# Substitutions in an antibody Fv against CsbD

The target is general stress protein CsbD from Cyclobacteriaceae: MQNKKTIKIENYQVTGDWGRQSSLLQEKFPELTDDDLEFEEGKEDELIRRLEVRLNKKHDEVVNIIRKSQLETI

The starting Fv, with VH and VL each numbered sequentially: VH: EVQLVQSGAEVKKPGSSVKVSCKASGGIFRNYAISWVRQAPGQGLEWMGGIILIYDTINYAQKFQGRVTITADESTSTAYMELSSLRSEDTAVYYCARRLVRRTSGEPDRFSWGQGTLVTVSS VL: NFMLTQPHSVSESPGKTVTISCTRSSGSSGNYVRYWYQQRPGSAPTTVIYRNIRRPSGVPDRFSGSIDSSSNSASLTISGLKTEDEADYYCQSGGSRKAYMVFGGGTKLTVL

All structures and binding changes here come from a model's predictions, and none is measured.

1. The first candidate has valine in place of VL Gly30, which grazes target Trp18, Glu38 and Phe39, and phenylalanine in place of VL Gly95, whose backbone hydrogen-bonds to target Glu38. Predicted affinity increases, and this becomes the working design. The valine rests against target Phe39, while the phenylalanine loses the backbone bond and VL Arg97 gains one to the same glutamate. Either the hydrophobic contact or the rearranged bonding could be responsible.

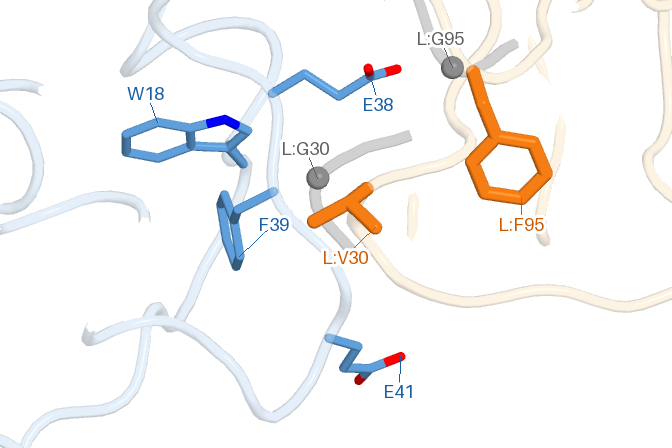
Valine and phenylalanine in place of VL Gly30 and Gly95 near target Trp18, Glu38 and Phe39, with old residues gray, new ones orange and the target blue. Here and below, any dashes link polar atoms that lie close in one sampled model; some don't hold up in repeat predictions, and the text doesn't count them.

2. Tyrosine goes in place of VH Arg102, which lies against target Arg54, and tryptophan in place of VL Arg97, which contacts target Asp35, Glu38 and Arg50. Predicted affinity decreases sharply. The model cannot place this Fv reliably, so there are no new contacts to interpret. Both arginines sit near like charges, but at least one seems useful on this largely acidic surface.

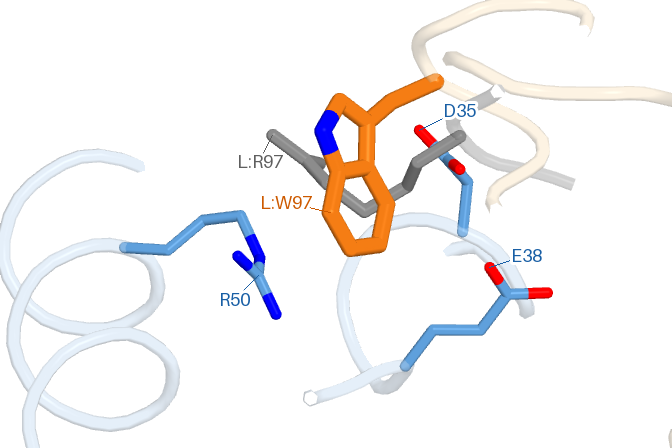
Tryptophan in place of VL Arg97, with target Asp35, Glu38 and Arg50.

3. In VL, this candidate has glycine in place of Ser28, serine in place of Val30 and phenylalanine in place of Ile53. The old residues respectively hydrogen-bond to target Glu41, lean on Phe39 and brush Arg20. Predicted affinity hardly moves, and the working design stays. The first two contacts fade, but VL Ser29 takes over at target Phe39 and the phenylalanine meets target Ser23, so gains may offset losses.

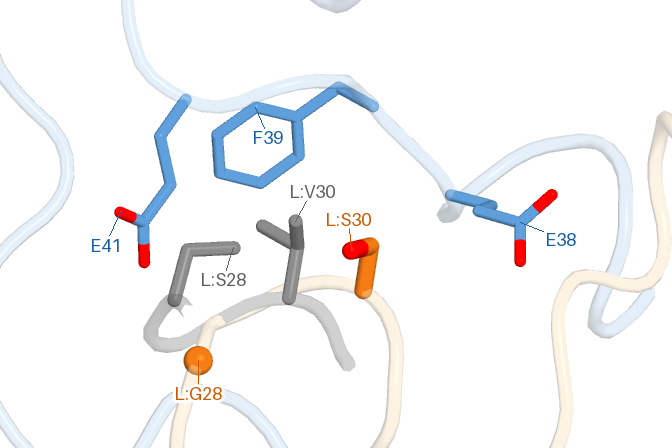
Serine and glycine in place of VL Val30 and Ser28, with target Glu38, Phe39 and Glu41.

4. Asparagine goes in place of both VH Val101 and VL Ser96. Their backbones bond to target Thr33 and Glu38 respectively, and the valine also touches target Asp35. The pair is predicted to be harmless, but is not kept. Both backbone bonds survive, as one might expect of main-chain contacts, and a new hydrogen bond from VH Asn101 to target Asp35 brings no evident benefit.

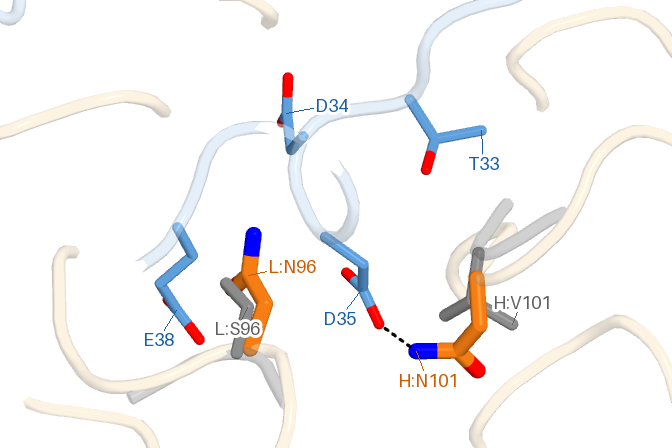
Asparagine in place of VH Val101 and VL Ser96, with target Thr33, Asp35 and Glu38.

5. Here leucine stands in place of VH Val101, beside target Thr33 and Asp35; histidine in place of VL Arg51, bonded to target Ser23 and Gln26; and lysine in place of VL Arg54, salt-bridged to target Glu27. The candidate is predicted to bind more weakly. Leucine preserves the valine's contacts, histidine trades target Ser23 for Asp34, and lysine loses the salt bridge. The cost therefore probably lies in VL.

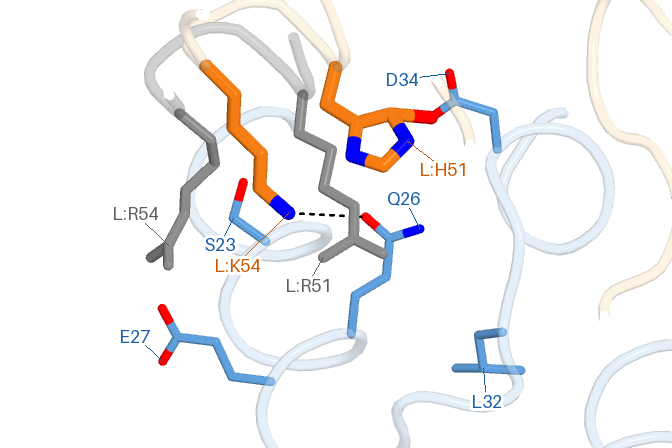
Histidine and lysine in place of VL Arg51 and Arg54, with target Ser23, Gln26, Glu27 and Asp34.

6. Asparagine in place of VH Arg102, which adjoins target Arg54, comes with tyrosine in place of VL Arg51, at target Ser23 and Gln26, and glutamine in place of VL Arg97, at target Asp35, Glu38 and Arg50. This comes out far behind in the prediction. No dependable binding mode emerges. Losing three positive charges may weaken attraction to the acidic site, though no single substitution can be blamed.

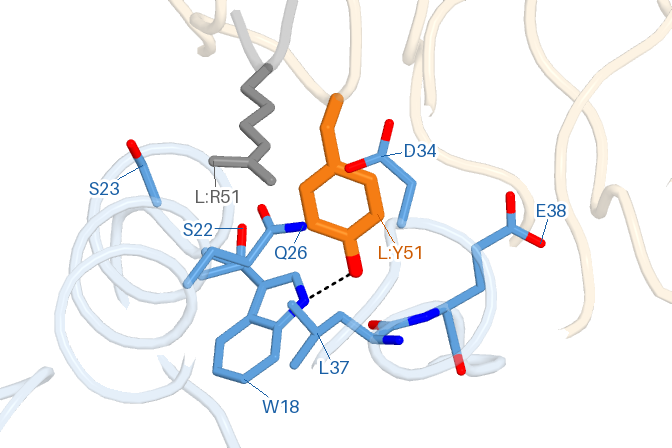
Tyrosine in place of VL Arg51, with target Ser23, Gln26 and Asp34.

7. Leucine goes in place of VL Tyr32, which covers target Trp18 and Gly19, and aspartate in place of VL Ser96, whose backbone holds target Glu38. Together they are expected to hurt badly. The modelled complex is too uncertain to read, but leucine lacks the broad aromatic face, and aspartate would bring negative charge close to a glutamate.

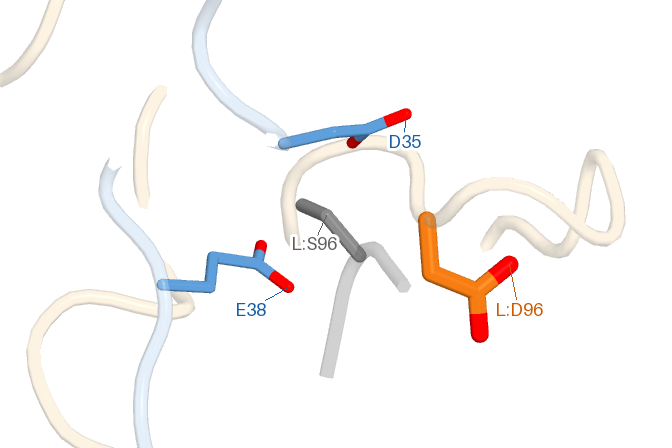
Aspartate in place of VL Ser96, with target Asp35 and Glu38.

8. This candidate has histidine in place of VH Arg102, next to target Arg54, and again asparagine in place of VL Ser96, at target Glu38. Predicted affinity decreases. Histidine scarcely reaches the target, and VL Arg51 loses its bond to target Ser23. Since the asparagine keeps its backbone bond and is tolerated in candidate 4, the histidine is the likelier cause.

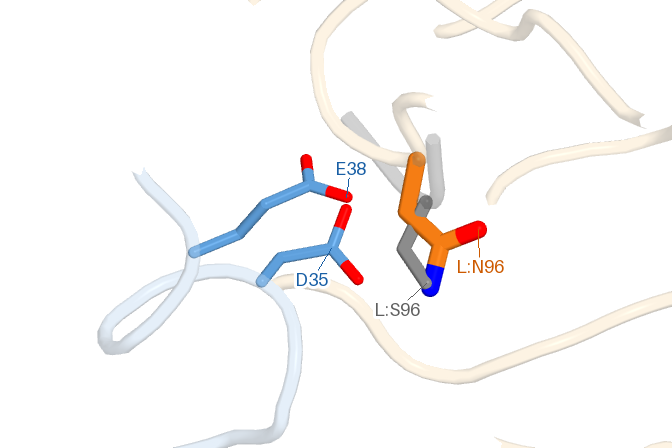
Asparagine in place of VL Ser96, with target Asp35 and Glu38.

9. Glutamate goes in place of VH Arg102, opposite target Arg54. With it come arginine in place of VL Gly94, which skims target Glu38, and phenylalanine in place of VL Ser96, which bonds to it. The combination is predicted to be very harmful. The model finds no convincing arrangement, so any benefit of an opposite charge at target Arg54 goes unseen. Two bulky additions might crowd CDR-L3.

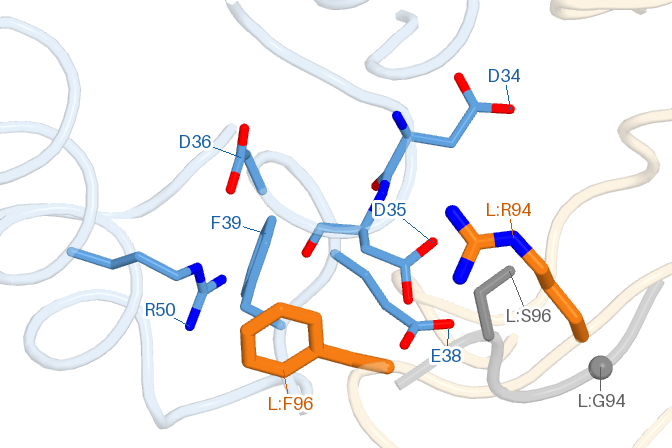
Phenylalanine and arginine in place of VL Ser96 and Gly94, overlaid on the earlier design's pose, with target Asp35, Glu38 and Arg50.

10. Three VL substitutions come together: glycine in place of Ser28, at target Glu41; phenylalanine in place of Tyr32, at target Trp18 and Gly19; and arginine in place of Ser96, at target Glu38. The Fv is predicted to bind much more weakly. Phenylalanine keeps target Trp18 but leaves Gly19, and glycine gives up the serine's hydrogen bond. The new arginine takes over bonds from VL Arg97 and approaches target Arg50 and Arg54. That displacement and repulsion may matter, as may the missing tyrosine hydroxyl.

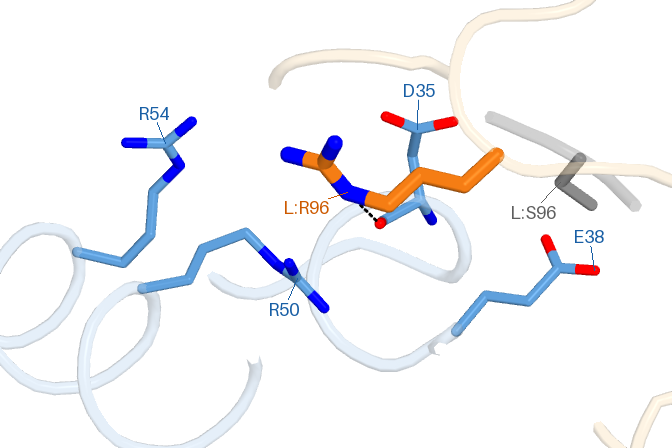
Arginine in place of VL Ser96, with target Asp35, Glu38, Arg50 and Arg54.

11. VL receives leucine in place of Ser28, glutamine in place of Asn52 and histidine in place of Ser96. The originals hydrogen-bond to target Glu41, Gly19 and Glu38 respectively. The candidate comes out about level in the prediction and is set aside. Leucine lies against target Glu41, while the other two retain their bonds, which suggests these positions have some latitude.

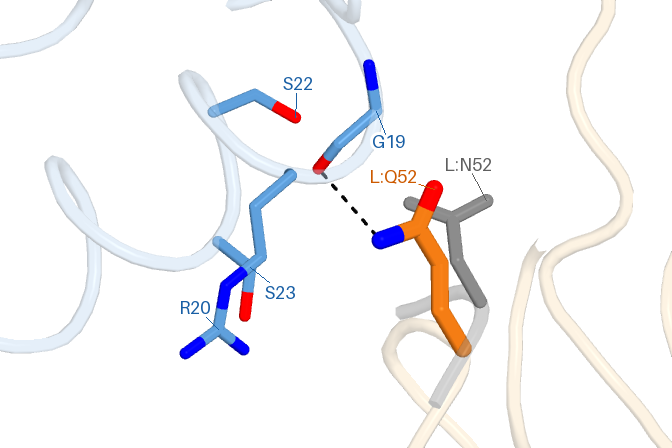
Glutamine in place of VL Asn52, with target Gly19, Arg20, Ser22 and Ser23.

12. Serine goes in place of both VL Val30, which rests on target Phe39, and VL Asn52, which bonds to the backbone of target Gly19. The pair is predicted to be helpful and enters the working design. VL Ser52 makes little contact, but VL Ser30 bonds to the backbone of target Phe39, and VL Ser29 engages target Phe39 and Glu41. A better polar fit in CDR-L1 is plausible, although the same Ser30 gives no net gain in candidate 3, so its companions seem to matter.

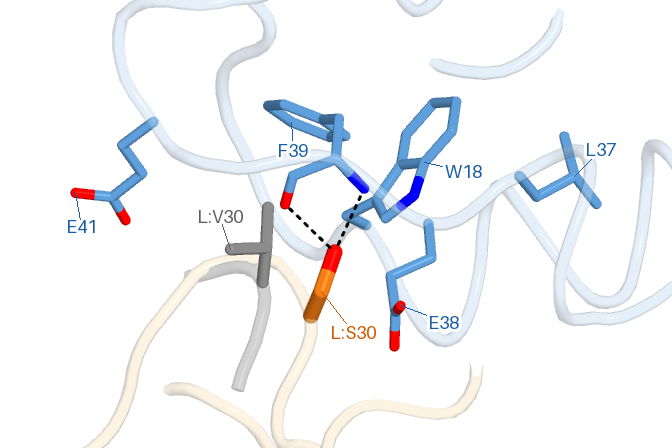
Serine in place of VL Val30, with target Glu38, Phe39 and Glu41.

13. Glutamine goes in place of VL Arg54, which is salt-bridged to target Glu27, and glycine in place of both VH Arg110 and VL Ala99, neither of which touches the target consistently. The candidate is predicted to bind more tightly and becomes the working design. Glutamine stays against target Glu27 and hydrogen-bonds to both side chain and backbone of target Ser23. Those bonds, absent with lysine in candidate 5, may repay the lost salt bridge, but the glycines could also act through loop shape.

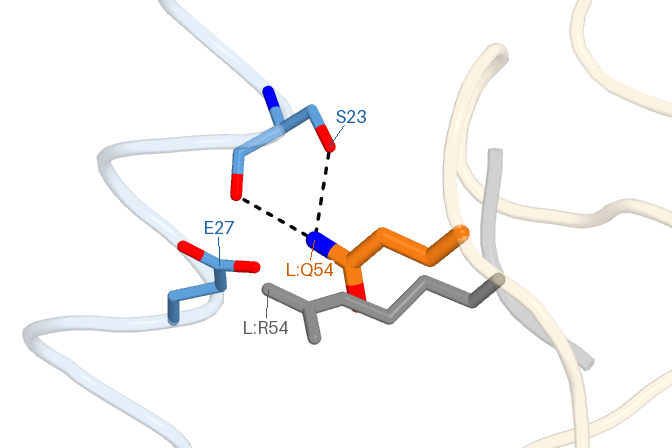
Glutamine in place of VL Arg54, with target Ser23 and Glu27.

14. Now VL has isoleucine in place of Arg51, at target Ser23 and Gln26; leucine in place of Phe95, just reaching target Glu38; and glutamate in place of Arg97, at target Asp35, Glu38 and Arg50. Predicted affinity decreases steeply. The Fv shifts, and isoleucine settles on target Asp34. Glutamate pairs with target Arg50 but nears Glu46 and abandons Asp35 and Glu38, apparently a poor exchange.

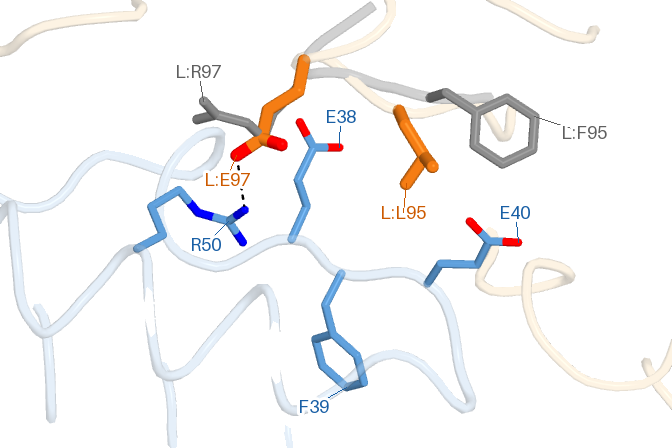
Glutamate and leucine in place of VL Arg97 and Phe95, with the old binder overlaid on the new pose beside target Glu38, Phe39, Glu40 and Arg50.

15. Aspartate goes in place of VL Tyr32, which covers target Trp18 and Gly19 and bonds to Ser22, and serine in place of VL Arg34, which touches target Asp34 and forms a salt bridge with Glu38. The result falls far behind in the prediction. Neither new residue holds a lasting contact, and the Fv moves on the target. Both side chains are probably too short, and the pair makes the loop more negative beside an acidic patch.

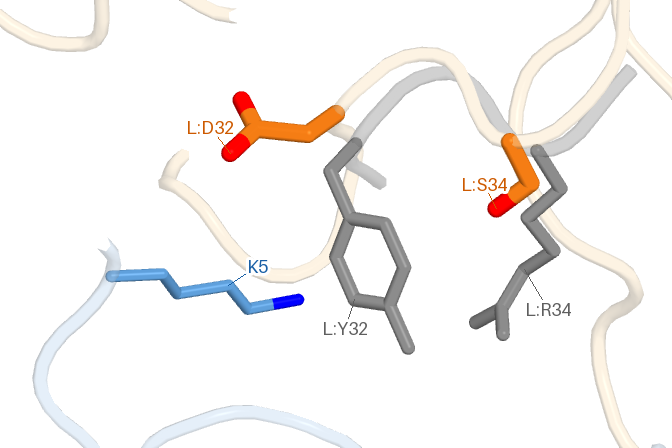
Aspartate and serine in place of VL Tyr32 and Arg34, with the old binder overlaid on the new pose and target Lys5 drawn.

The best design overall is candidate 13: VH: EVQLVQSGAEVKKPGSSVKVSCKASGGIFRNYAISWVRQAPGQGLEWMGGIILIYDTINYAQKFQGRVTITADESTSTAYMELSSLRSEDTAVYYCARRLVRRTSGEPDGFSWGQGTLVTVSS VL: NFMLTQPHSVSESPGKTVTISCTRSSGSSSNYVRYWYQQRPGSAPTTVIYRSIQRPSGVPDRFSGSIDSSSNSASLTISGLKTEDEADYYCQSGFSRKGYMVFGGGTKLTVL

It carries forward the changes from candidates 1, 12 and 13, leaving VH Gly110 and VL Ser30, Ser52, Gln54, Phe95 and Gly99 as its new residues. It comes out far ahead of the start in the prediction, with moderate confidence in the modelled interface.

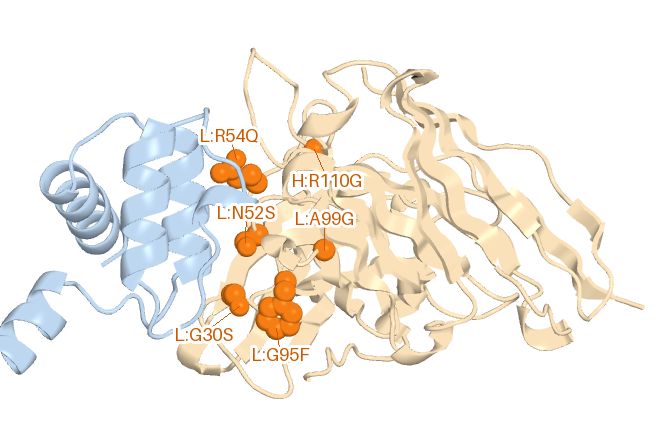
The whole final complex, with the target pale blue, the binder pale orange and side chains that differ from the start as orange spheres.

Against this target, the predictions favor basic and hydrogen-bonding side chains along the acidic stretch: VH Arg99 and Tyr55 at target Asp35, VL Arg34 and Tyr35 around target Asp34 and Glu38, and VL Lys98 at target Glu40. They also favor keeping VH Arg102 and VL Arg97 despite nearby target arginines, along with VL Arg51 at target Ser23 and Gln26 and the aromatic VL Tyr32 over target Trp18 and Gly19. Neutral polar residues appear to suit the flanks, with VL Ser29 and Ser30 along target Glu38 to Glu41, and VL Gln54 at target Ser23.

VH 101 and VL 96 bond through their backbones and accept some variety, but candidates with aspartate, arginine or phenylalanine at VL 96 are all predicted to bind far more weakly. So are those that replace VL Tyr32 or reverse an interface arginine's charge to match one target neighbor. Because every candidate combines substitutions, these preferences remain inferences about individual positions.